The target is the ferrous iron transporter FeoA-like domain-containing protein from a Planctomycetota bacterium.

Target sequence: MSPSEPSLATLALNHRGIVREVVGNGAAADRLRELGLTRGTSVELLRQAPFGGPMIFSLRGYQLCLRPTEAAKVLVGLSTSPQ

Starting antibody Fv, numbered sequentially along each chain: VH: EVQLQESGPSLVKPSQTLSLTCSVTGDSVTRDQYSWIRKFPGNKLEYMGYINSDGSTYYHPSLKSRISITRDTSKNQHYLQLSSVTTEDTATYYCANNSLDYWGEGTLVTVSA VL: DIVLTQSPATLSVTPGDSVSLSCRASQSISTFLHWYQQKSHESPRLLIKYAKRSASGIPSRFSGSGSGTDFTLSINSVETEDFGMYFCQQDYYEPETFGGGTKLEIK

Here is the predicted structure of the unmutated complex.
């Protein structure tokens, strides 16, 4: 387990991340990409259940429920677009 | 296991459109993101943009008015088009996958009158 | 754009020496710093991802460290096949950017 990389699992409540990579090449990673977790997608953490419970994210106009272990596979960065 | 190969003309005249093809084997172009990177004379690398698994694109802001990245899923290829080229676009062009651990061999494109 | 400054520009060493290559980012990029090797007439080869994670098949003499703005690639006991260019790259912020490179050459 590597807690040092920013991922969807490390987002603070109501903060946004920009997807950079879904780690892995298996069916689980493919599933995450098919759910819209592709590079450049803006994702916001809306809710997190305590004690490692499910996390609810907003992306592409819908909500997605992920467990922290799934969310940890989705690495996120930030946009540098000027205001 | 994933292999990428760039192809296209090695010489392009100023003001024309540079068009390159990246052929992908060992994976589907719809399963990963694919990027174009170029290396200028003098070893400067520039990330040009990418096409996502869903077909959406991102382009470097300095190229946004001139660049297009597209794909043909039936041929398992993606394409770079760069319009209105000048001699400053002379570079070796690479395609690569999302994690940049698979790169094509690169193709030198010279822009010269 | 995030500017990545690599130093030194050139390192001249004898095989067997251990070296460190520096990459400094103009602002924090967390751990999203990746290292590549490029030899003459070859494509870049990924060495290290996310500051410290070795890519598949990379010899253990290559290691990475750092976070935030200061990153180091270490080569323990340089071998003759290690000579060439080394680039750092960040993808924490868009657009992704590369450093200017360090040339590792034989003394």
């Amino acid at each position: 387990m590597s807690p040092s990389e920013p991922s969807l699992a490390t987002l603070a409540l109501n903060h946004r991340g920009i997807v950079r990579e879904v780690v892995g090449n298996g069916a689980a990673a493919d599933r995450l990409r098919e759910l819209g977790l592709t590079r450049g997608t803006s994702v916001e953490l809306l809710r997190q259940a305590p004690f490692g419970g499910p996390m609810i994210f907003s992306l592409r106009g819908y909500q997605l429920c992920l467990r922290p272990t799934e969310a940890a596979k989705v690495l996120v960065g930030l946009s540098t677009s000027p205001q | 296991e994933v292999q990428l190969q760039e192809s296209g003309p090695s010489l392009v005249k100023p003001s024309q459109t540079l068009s390159l093809t990246c052929s992908v084997t060992g994976d589907s172009v719809t399963r990963d993101q694919y990027s174009w990177i170029r290396k200028f004379p003098g070893n400067k690398l520039e990330y040009m943009g990418y096409i996502n698994s869903d077909g959406s694109t991102y382009y470097h802001p300095s190229l946004k008015s001139r660049i297009s990245i597209t794909r043909d899923t039936s041929k398992n290829q993606h394409y770079l088009q760069l319009s209105s080229v000048t001699t400053e676009d002379t570079a070796t062009y690479y395609c690569a996958n999302n994690s940049l651990d698979y790169w094509g061999e690169g193709t030198l494109v010279t822009v010269s009158a | 754009d995030i500017v990545l400054t690599q130093s030194p520009a050139t390192l001249s060493v004898t095989p067997g020496d251990s070296v460190s290559l520096s990459c400094r980012a103009s602002q924090s990029i967390s751990t999203f710093l990746h290292w590549y090797q490029q030899k003459s007439h070859e494509s870049p080869r990924l060495l290290i991802k996310y500051a410290k994670r070795s890519a598949s098949g990379i010899p253990s003499r290559f290691s990475g460290s750092g976070s935030g703005t200061d990153f180091t690639l270490s080569i323990n006991s340089v071998e003759t096949e290690d000579f060439g260019m080394y680039f750092c790259q960040q993808d924490y912020y868009e657009p992704e950017t590369f450093g200017g490179g360090t040339k590792l050459e034989i003394k």

All structures and outcomes here are model predictions, untested by experiment.

If we swap in light-chain Y50→F, is the binder predicted to hold the target any differently?

Result: Not really, so the starting design remains the reference. Without its hydroxyl, this CDR-L2 ring loses a hydrogen bond to target E21 and contact with E5, but rests against E21 and L75. The hydroxyl appears dispensable.

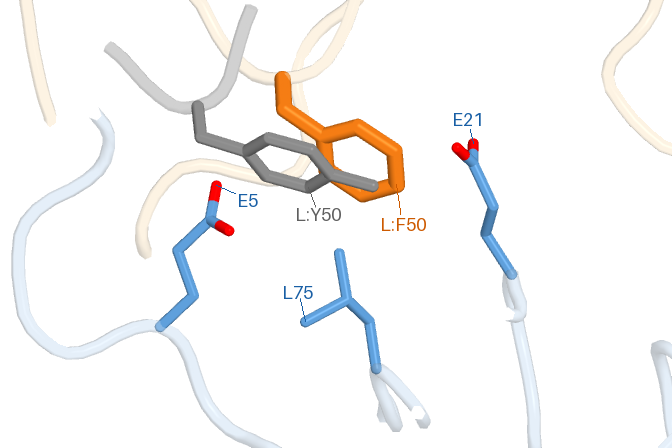
Light-chain Y50→F, with the old side chain gray, the new one orange, and target E5, E21 and L75 blue. Dashes in these pictures mark polar contacts in a single prediction; the discussion ignores those that don't recur across predictions.

Would light-chain Y50→R improve predicted binding?

Result: Yes, and this mutant becomes the reference. Arginine keeps the contact with target L75 and forms salt bridges with E5 and E21, while light-chain T31 gains a hydrogen bond to target E5. A positive charge probably suits this acidic patch.

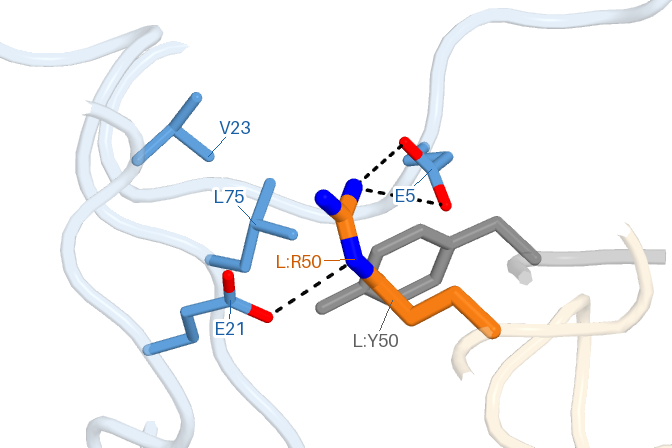
Light-chain Y50→R beside target E5, E21, V23 and L75.

Weaker or stronger: the binder with heavy-chain Y50→N and light-chain R50→H?

Result: Weaker, in the model. The heavy-chain position loses contact with target G40. The light-chain histidine, likely uncharged, offers a hydrogen bond to target E21 in place of arginine's salt bridges. Either change could be responsible.

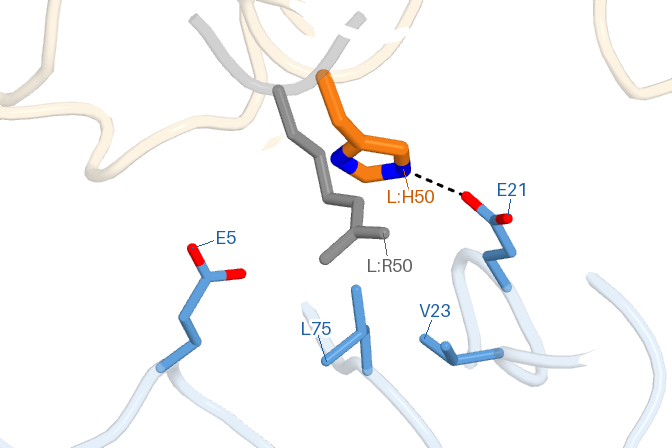
Light-chain R50→H beside target E5, E21, V23 and L75.

Does heavy-chain D101→F reduce the binder's hold?

Result: No, the predicted hold becomes far firmer, and this mutant is the new reference. Neither residue at this CDR-H3 position makes lasting contact with the target. Heavy-chain Q33 gains a hydrogen bond to target R39, suggesting an indirect effect, but the contacts do not explain so large a gain.

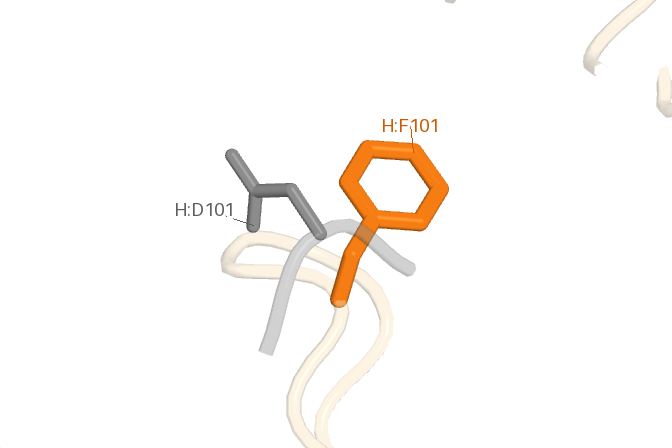
Heavy-chain D101→F, with no target residue near enough to draw.

With light-chain T31→S, does the binder hold on any differently?

Result: The prediction is about the same, and the reference stays. Both residues touch target E5 and hydrogen-bond to it from CDR-L1, so threonine's extra methyl group seems unimportant.

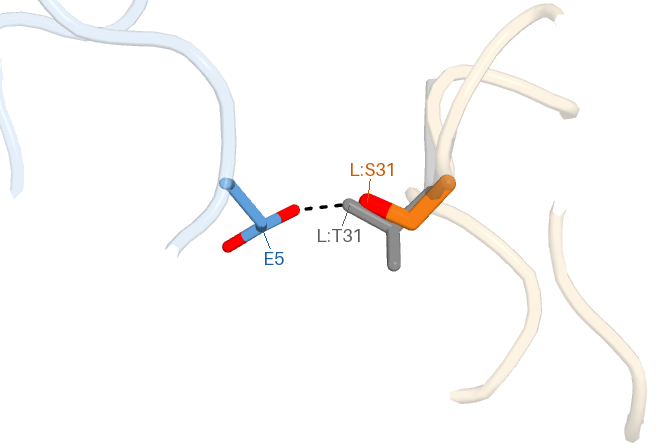
Light-chain T31→S beside target E5.

Would heavy-chain Y50→F with light-chain Q27→W improve on the reference?

Result: No, it is a predicted setback. Tryptophan lies against target P82 and Q83, where glutamine only grazes the target's tail, and the heavy-chain ring remains marginal. However, heavy-chain Q33 loses its hydrogen bond to target R39, and heavy-chain N52 its contact with target G40. These losses may outweigh the new packing, though neither change can be singled out.

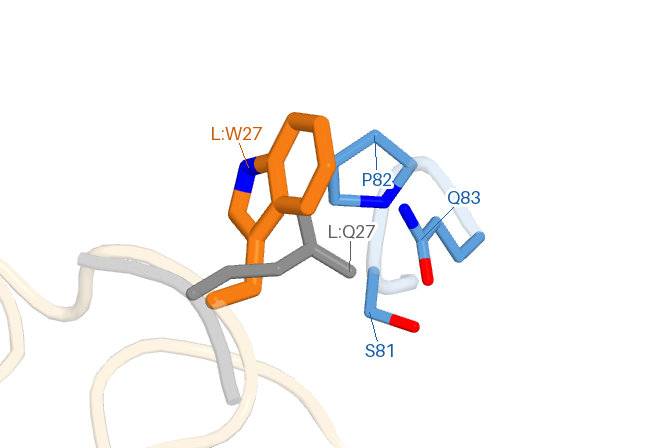
Light-chain Q27→W beside target S81, P82 and Q83.

Weaker or stronger: the binder with light-chain R50→Y?

Result: Predicted to be weaker. The restored tyrosine still touches target L75, but meets E21 with a hydrogen bond and packing instead of a salt bridge. This again suggests that charge matters here.

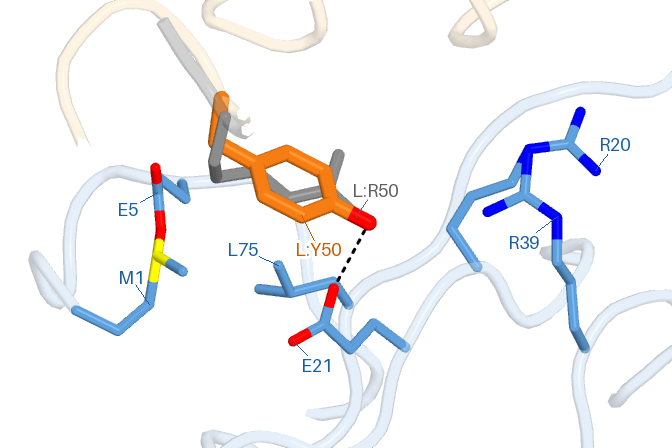
Light-chain R50→Y among target residues including E5, E21 and L75.

Does light-chain D91→T loosen the hold?

Result: Yes, the modelled hold is greatly reduced. This CDR-L3 position keeps its backbone hydrogen bond to target R20 but loses its salt bridge with R39, probably the main cost. Light-chain F32 also loses contact with target V76.

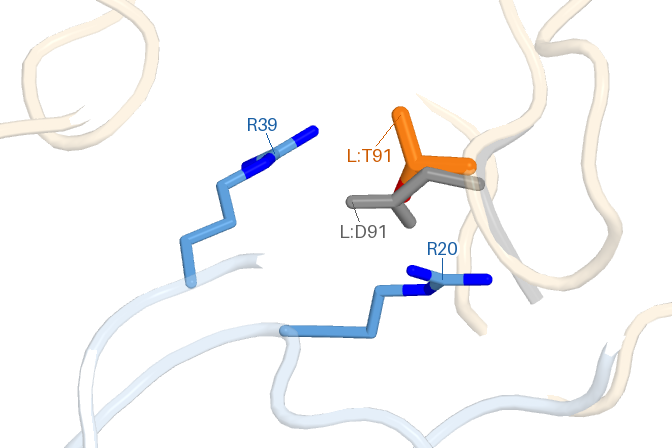
Light-chain D91→T beside target R20 and R39.

If we swap in heavy-chain Q33→E and N52→T, does the hold differ?

Result: Yes, the binder is predicted to lose some hold. Glutamate still touches target R39, but gives up glutamine's hydrogen bond without forming a salt bridge. Threonine preserves the contact with target G40. The lost bond is a plausible cause, though the two changes are not separated.

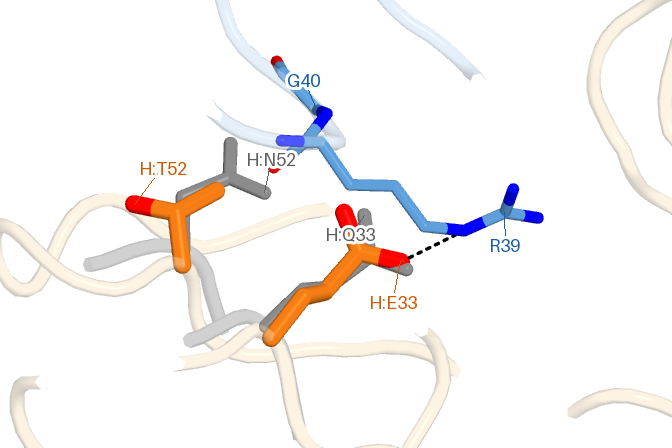
Heavy-chain Q33→E and N52→T beside target R39 and G40.

Would replacing the reference with the light-chain E96→K mutant improve binding?

Result: No, the model gives a large setback. A salt bridge with target R39 gives way to a positive charge near target R20. Light-chain D91 and heavy-chain Q33 also lose their bonds to target R39, so reversing the charge appears to disrupt a whole network.

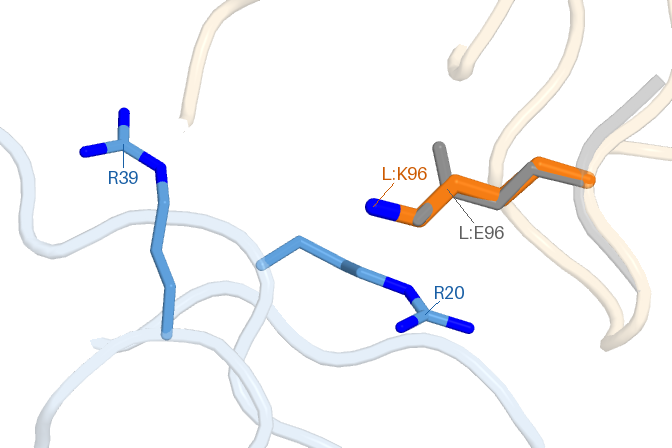
Light-chain E96→K beside target R20 and R39.

Weaker or stronger: the binder with light-chain D91→V and Y93→W?

Result: Far weaker, by prediction. Valine loses both the salt bridge with target R39 and the backbone hydrogen bond to R20. Tryptophan covers target L78 to T80, without tyrosine's reach to S81 and P82, and several heavy-chain contacts rearrange. Given the threonine mutant, losing the aspartate could suffice; tryptophan's own effect is unknown.

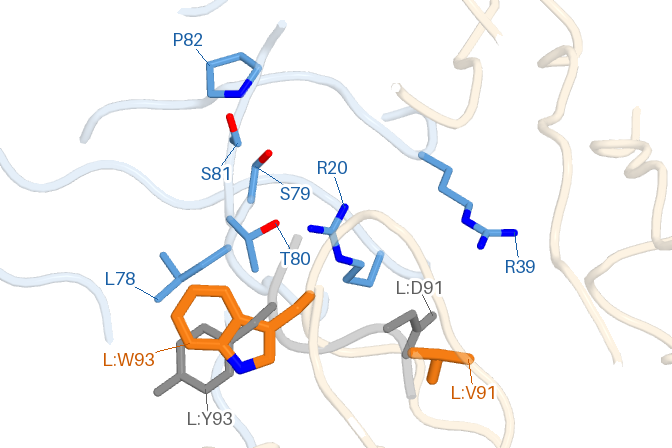
Light-chain D91→V and Y93→W with target R20, R39 and L78 through P82.

Does light-chain Y93→E reduce the hold?

Result: Yes, the computed hold drops sharply. Glutamate retains contact with target L78 and T80 but not S81 and P82, and light-chain Y92 comes away from target G77. An aromatic ring may suit this uncharged stretch better than a carboxylate, which is costly to shield from water.

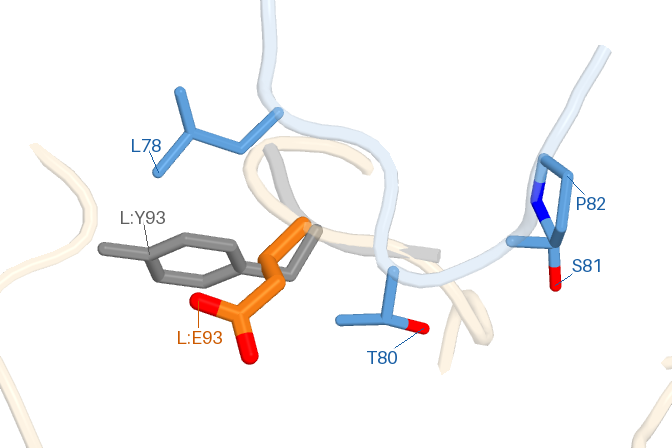
Light-chain Y93→E beside target L78, T80, S81 and P82.

With heavy-chain N52→E, does the binder hold on any differently?

Result: Yes, it is predicted to hold far less well. This CDR-H2 position trades its fit against target G40 for a salt bridge with R60. The contacts do not readily explain the size of the loss, but a new charge pair clearly guarantees nothing.

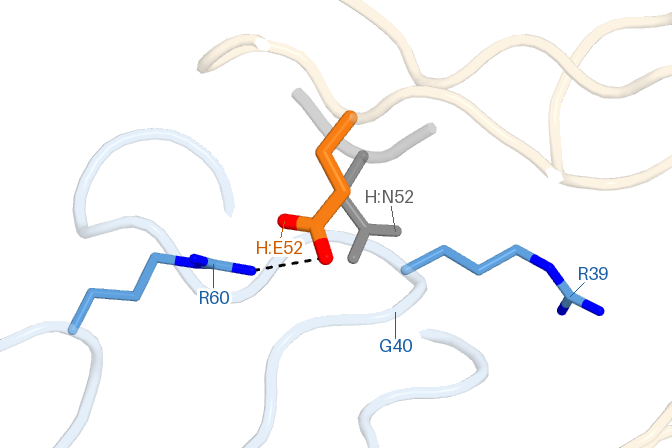
Heavy-chain N52→E beside target R39, G40 and R60.

Would light-chain Y93→N improve on the reference?

Result: No, a setback is predicted. Asparagine only brushes target R20 and L78, giving up tyrosine's packing along L78, T80, S81 and P82. It loses more contact than glutamate yet costs less, suggesting that negative charge carries its own penalty here.

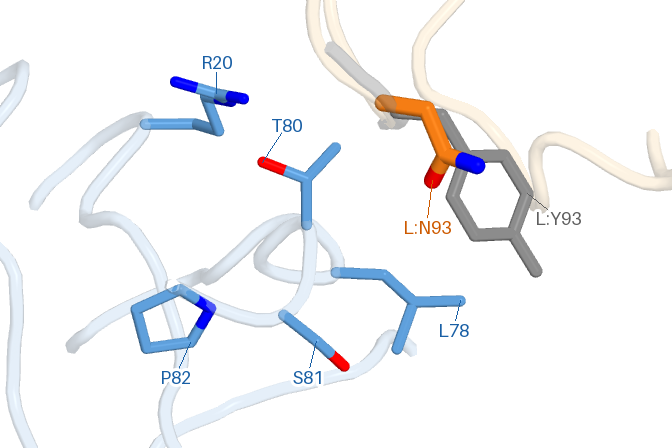
Light-chain Y93→N beside target R20, L78, T80, S81 and P82.

Weaker or stronger: the binder with light-chain R50→Y and Y92→L?

Result: Much weaker in the model. Light-chain position 50 again loses its salt bridge with target E21, although light-chain R53 gains one. Leucine keeps the contact with target P6 and the backbone hydrogen bond with L78, but no longer packs against G77 and L78. Since R50→Y alone costs less, Y92→L probably adds to the damage.

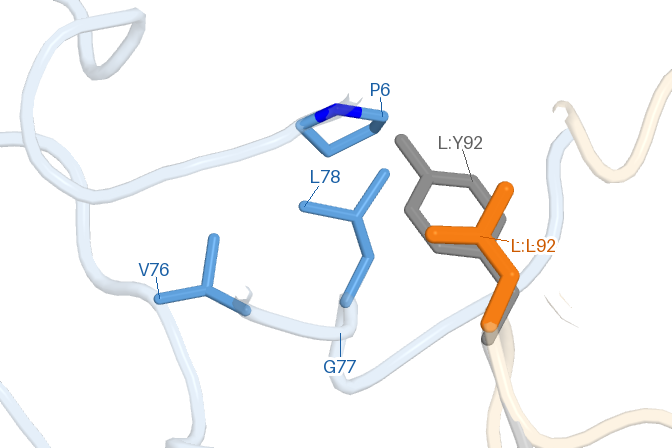
Light-chain Y92→L beside target P6, V76, G77 and L78.

Do heavy-chain N98→M and light-chain T31→S together reduce the hold?

Result: No, the predicted hold becomes firmer, and both changes enter the reference. Where asparagine only skims target R39, methionine lies against it and makes a backbone hydrogen bond to it. Light-chain D91 also gains packing there, while light-chain R50 leaves target L75. Serine keeps threonine's contacts with target E5 and is neutral alone, so methionine likely supplies the gain.

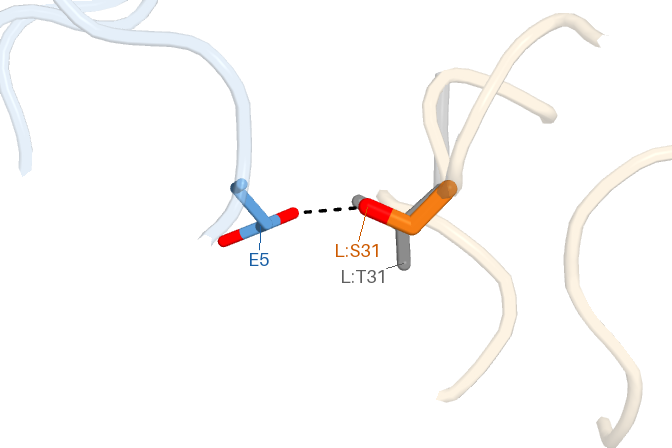
Light-chain T31→S next to target E5.

If we swap in light-chain R53→I, does the hold differ?

Result: Not appreciably in the prediction, so the reference stays. Isoleucine gives up salt bridges with target E5 and E21, but light-chain R50 picks up a salt bridge with target E5, regains L75 and no longer sits near the like charge of R39. This neighboring arginine may compensate.

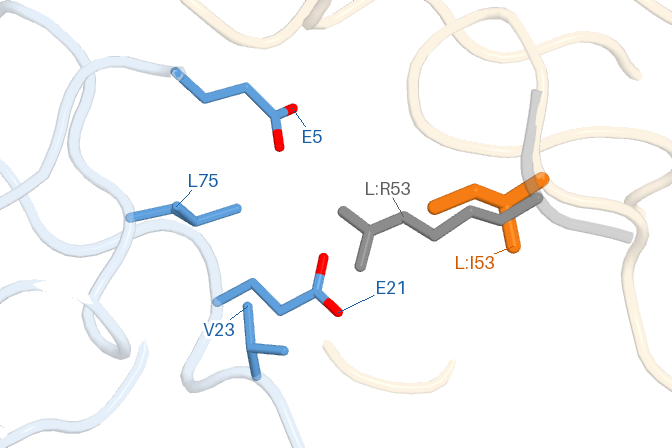
Light-chain R53→I beside target E5, E21, V23 and L75.

The best design carries heavy-chain N98→M and D101→F with light-chain T31→S and Y50→R. It is predicted to bind far better than the start, with a confidently modelled interface.

Final sequence: VH: EVQLQESGPSLVKPSQTLSLTCSVTGDSVTRDQYSWIRKFPGNKLEYMGYINSDGSTYYHPSLKSRISITRDTSKNQHYLQLSSVTTEDTATYYCANMSLFYWGEGTLVTVSA VL: DIVLTQSPATLSVTPGDSVSLSCRASQSISSFLHWYQQKSHESPRLLIKRAKRSASGIPSRFSGSGSGTDFTLSINSVETEDFGMYFCQQDYYEPETFGGGTKLEIK

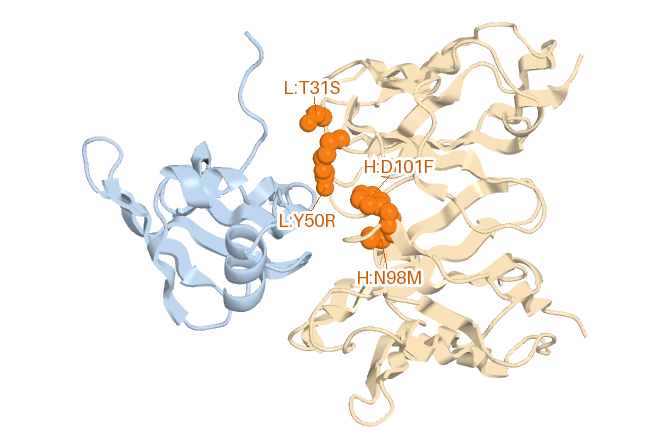
The final complex, with the target pale blue, the binder pale orange and side chains that differ from the start as orange spheres.

The predictions favor a binder that surrounds target R39 with acidic light-chain D91 and E96, hydrogen-bonding heavy-chain Q33 and the flexible, nonpolar heavy-chain M98. Light-chain E94 pairs with target R20 and light-chain F32 covers target P6, L75 and V76, though neither is varied. Near target E5 and E21, arginine is preferred at light-chain 50, while light-chain 31 accepts serine or threonine and 53 tolerates isoleucine. Tyrosines at light-chain 92 and 93 suit the stretch around target L78. Heavy-chain 52 favors asparagine against target G40, and heavy-chain 101 favors phenylalanine over aspartate for reasons that remain unclear.

The predictions argue against removing or reversing the negative charges around target R39, shrinking the CDR-L3 tyrosines, or placing glutamate at light-chain 93 or heavy-chain 52.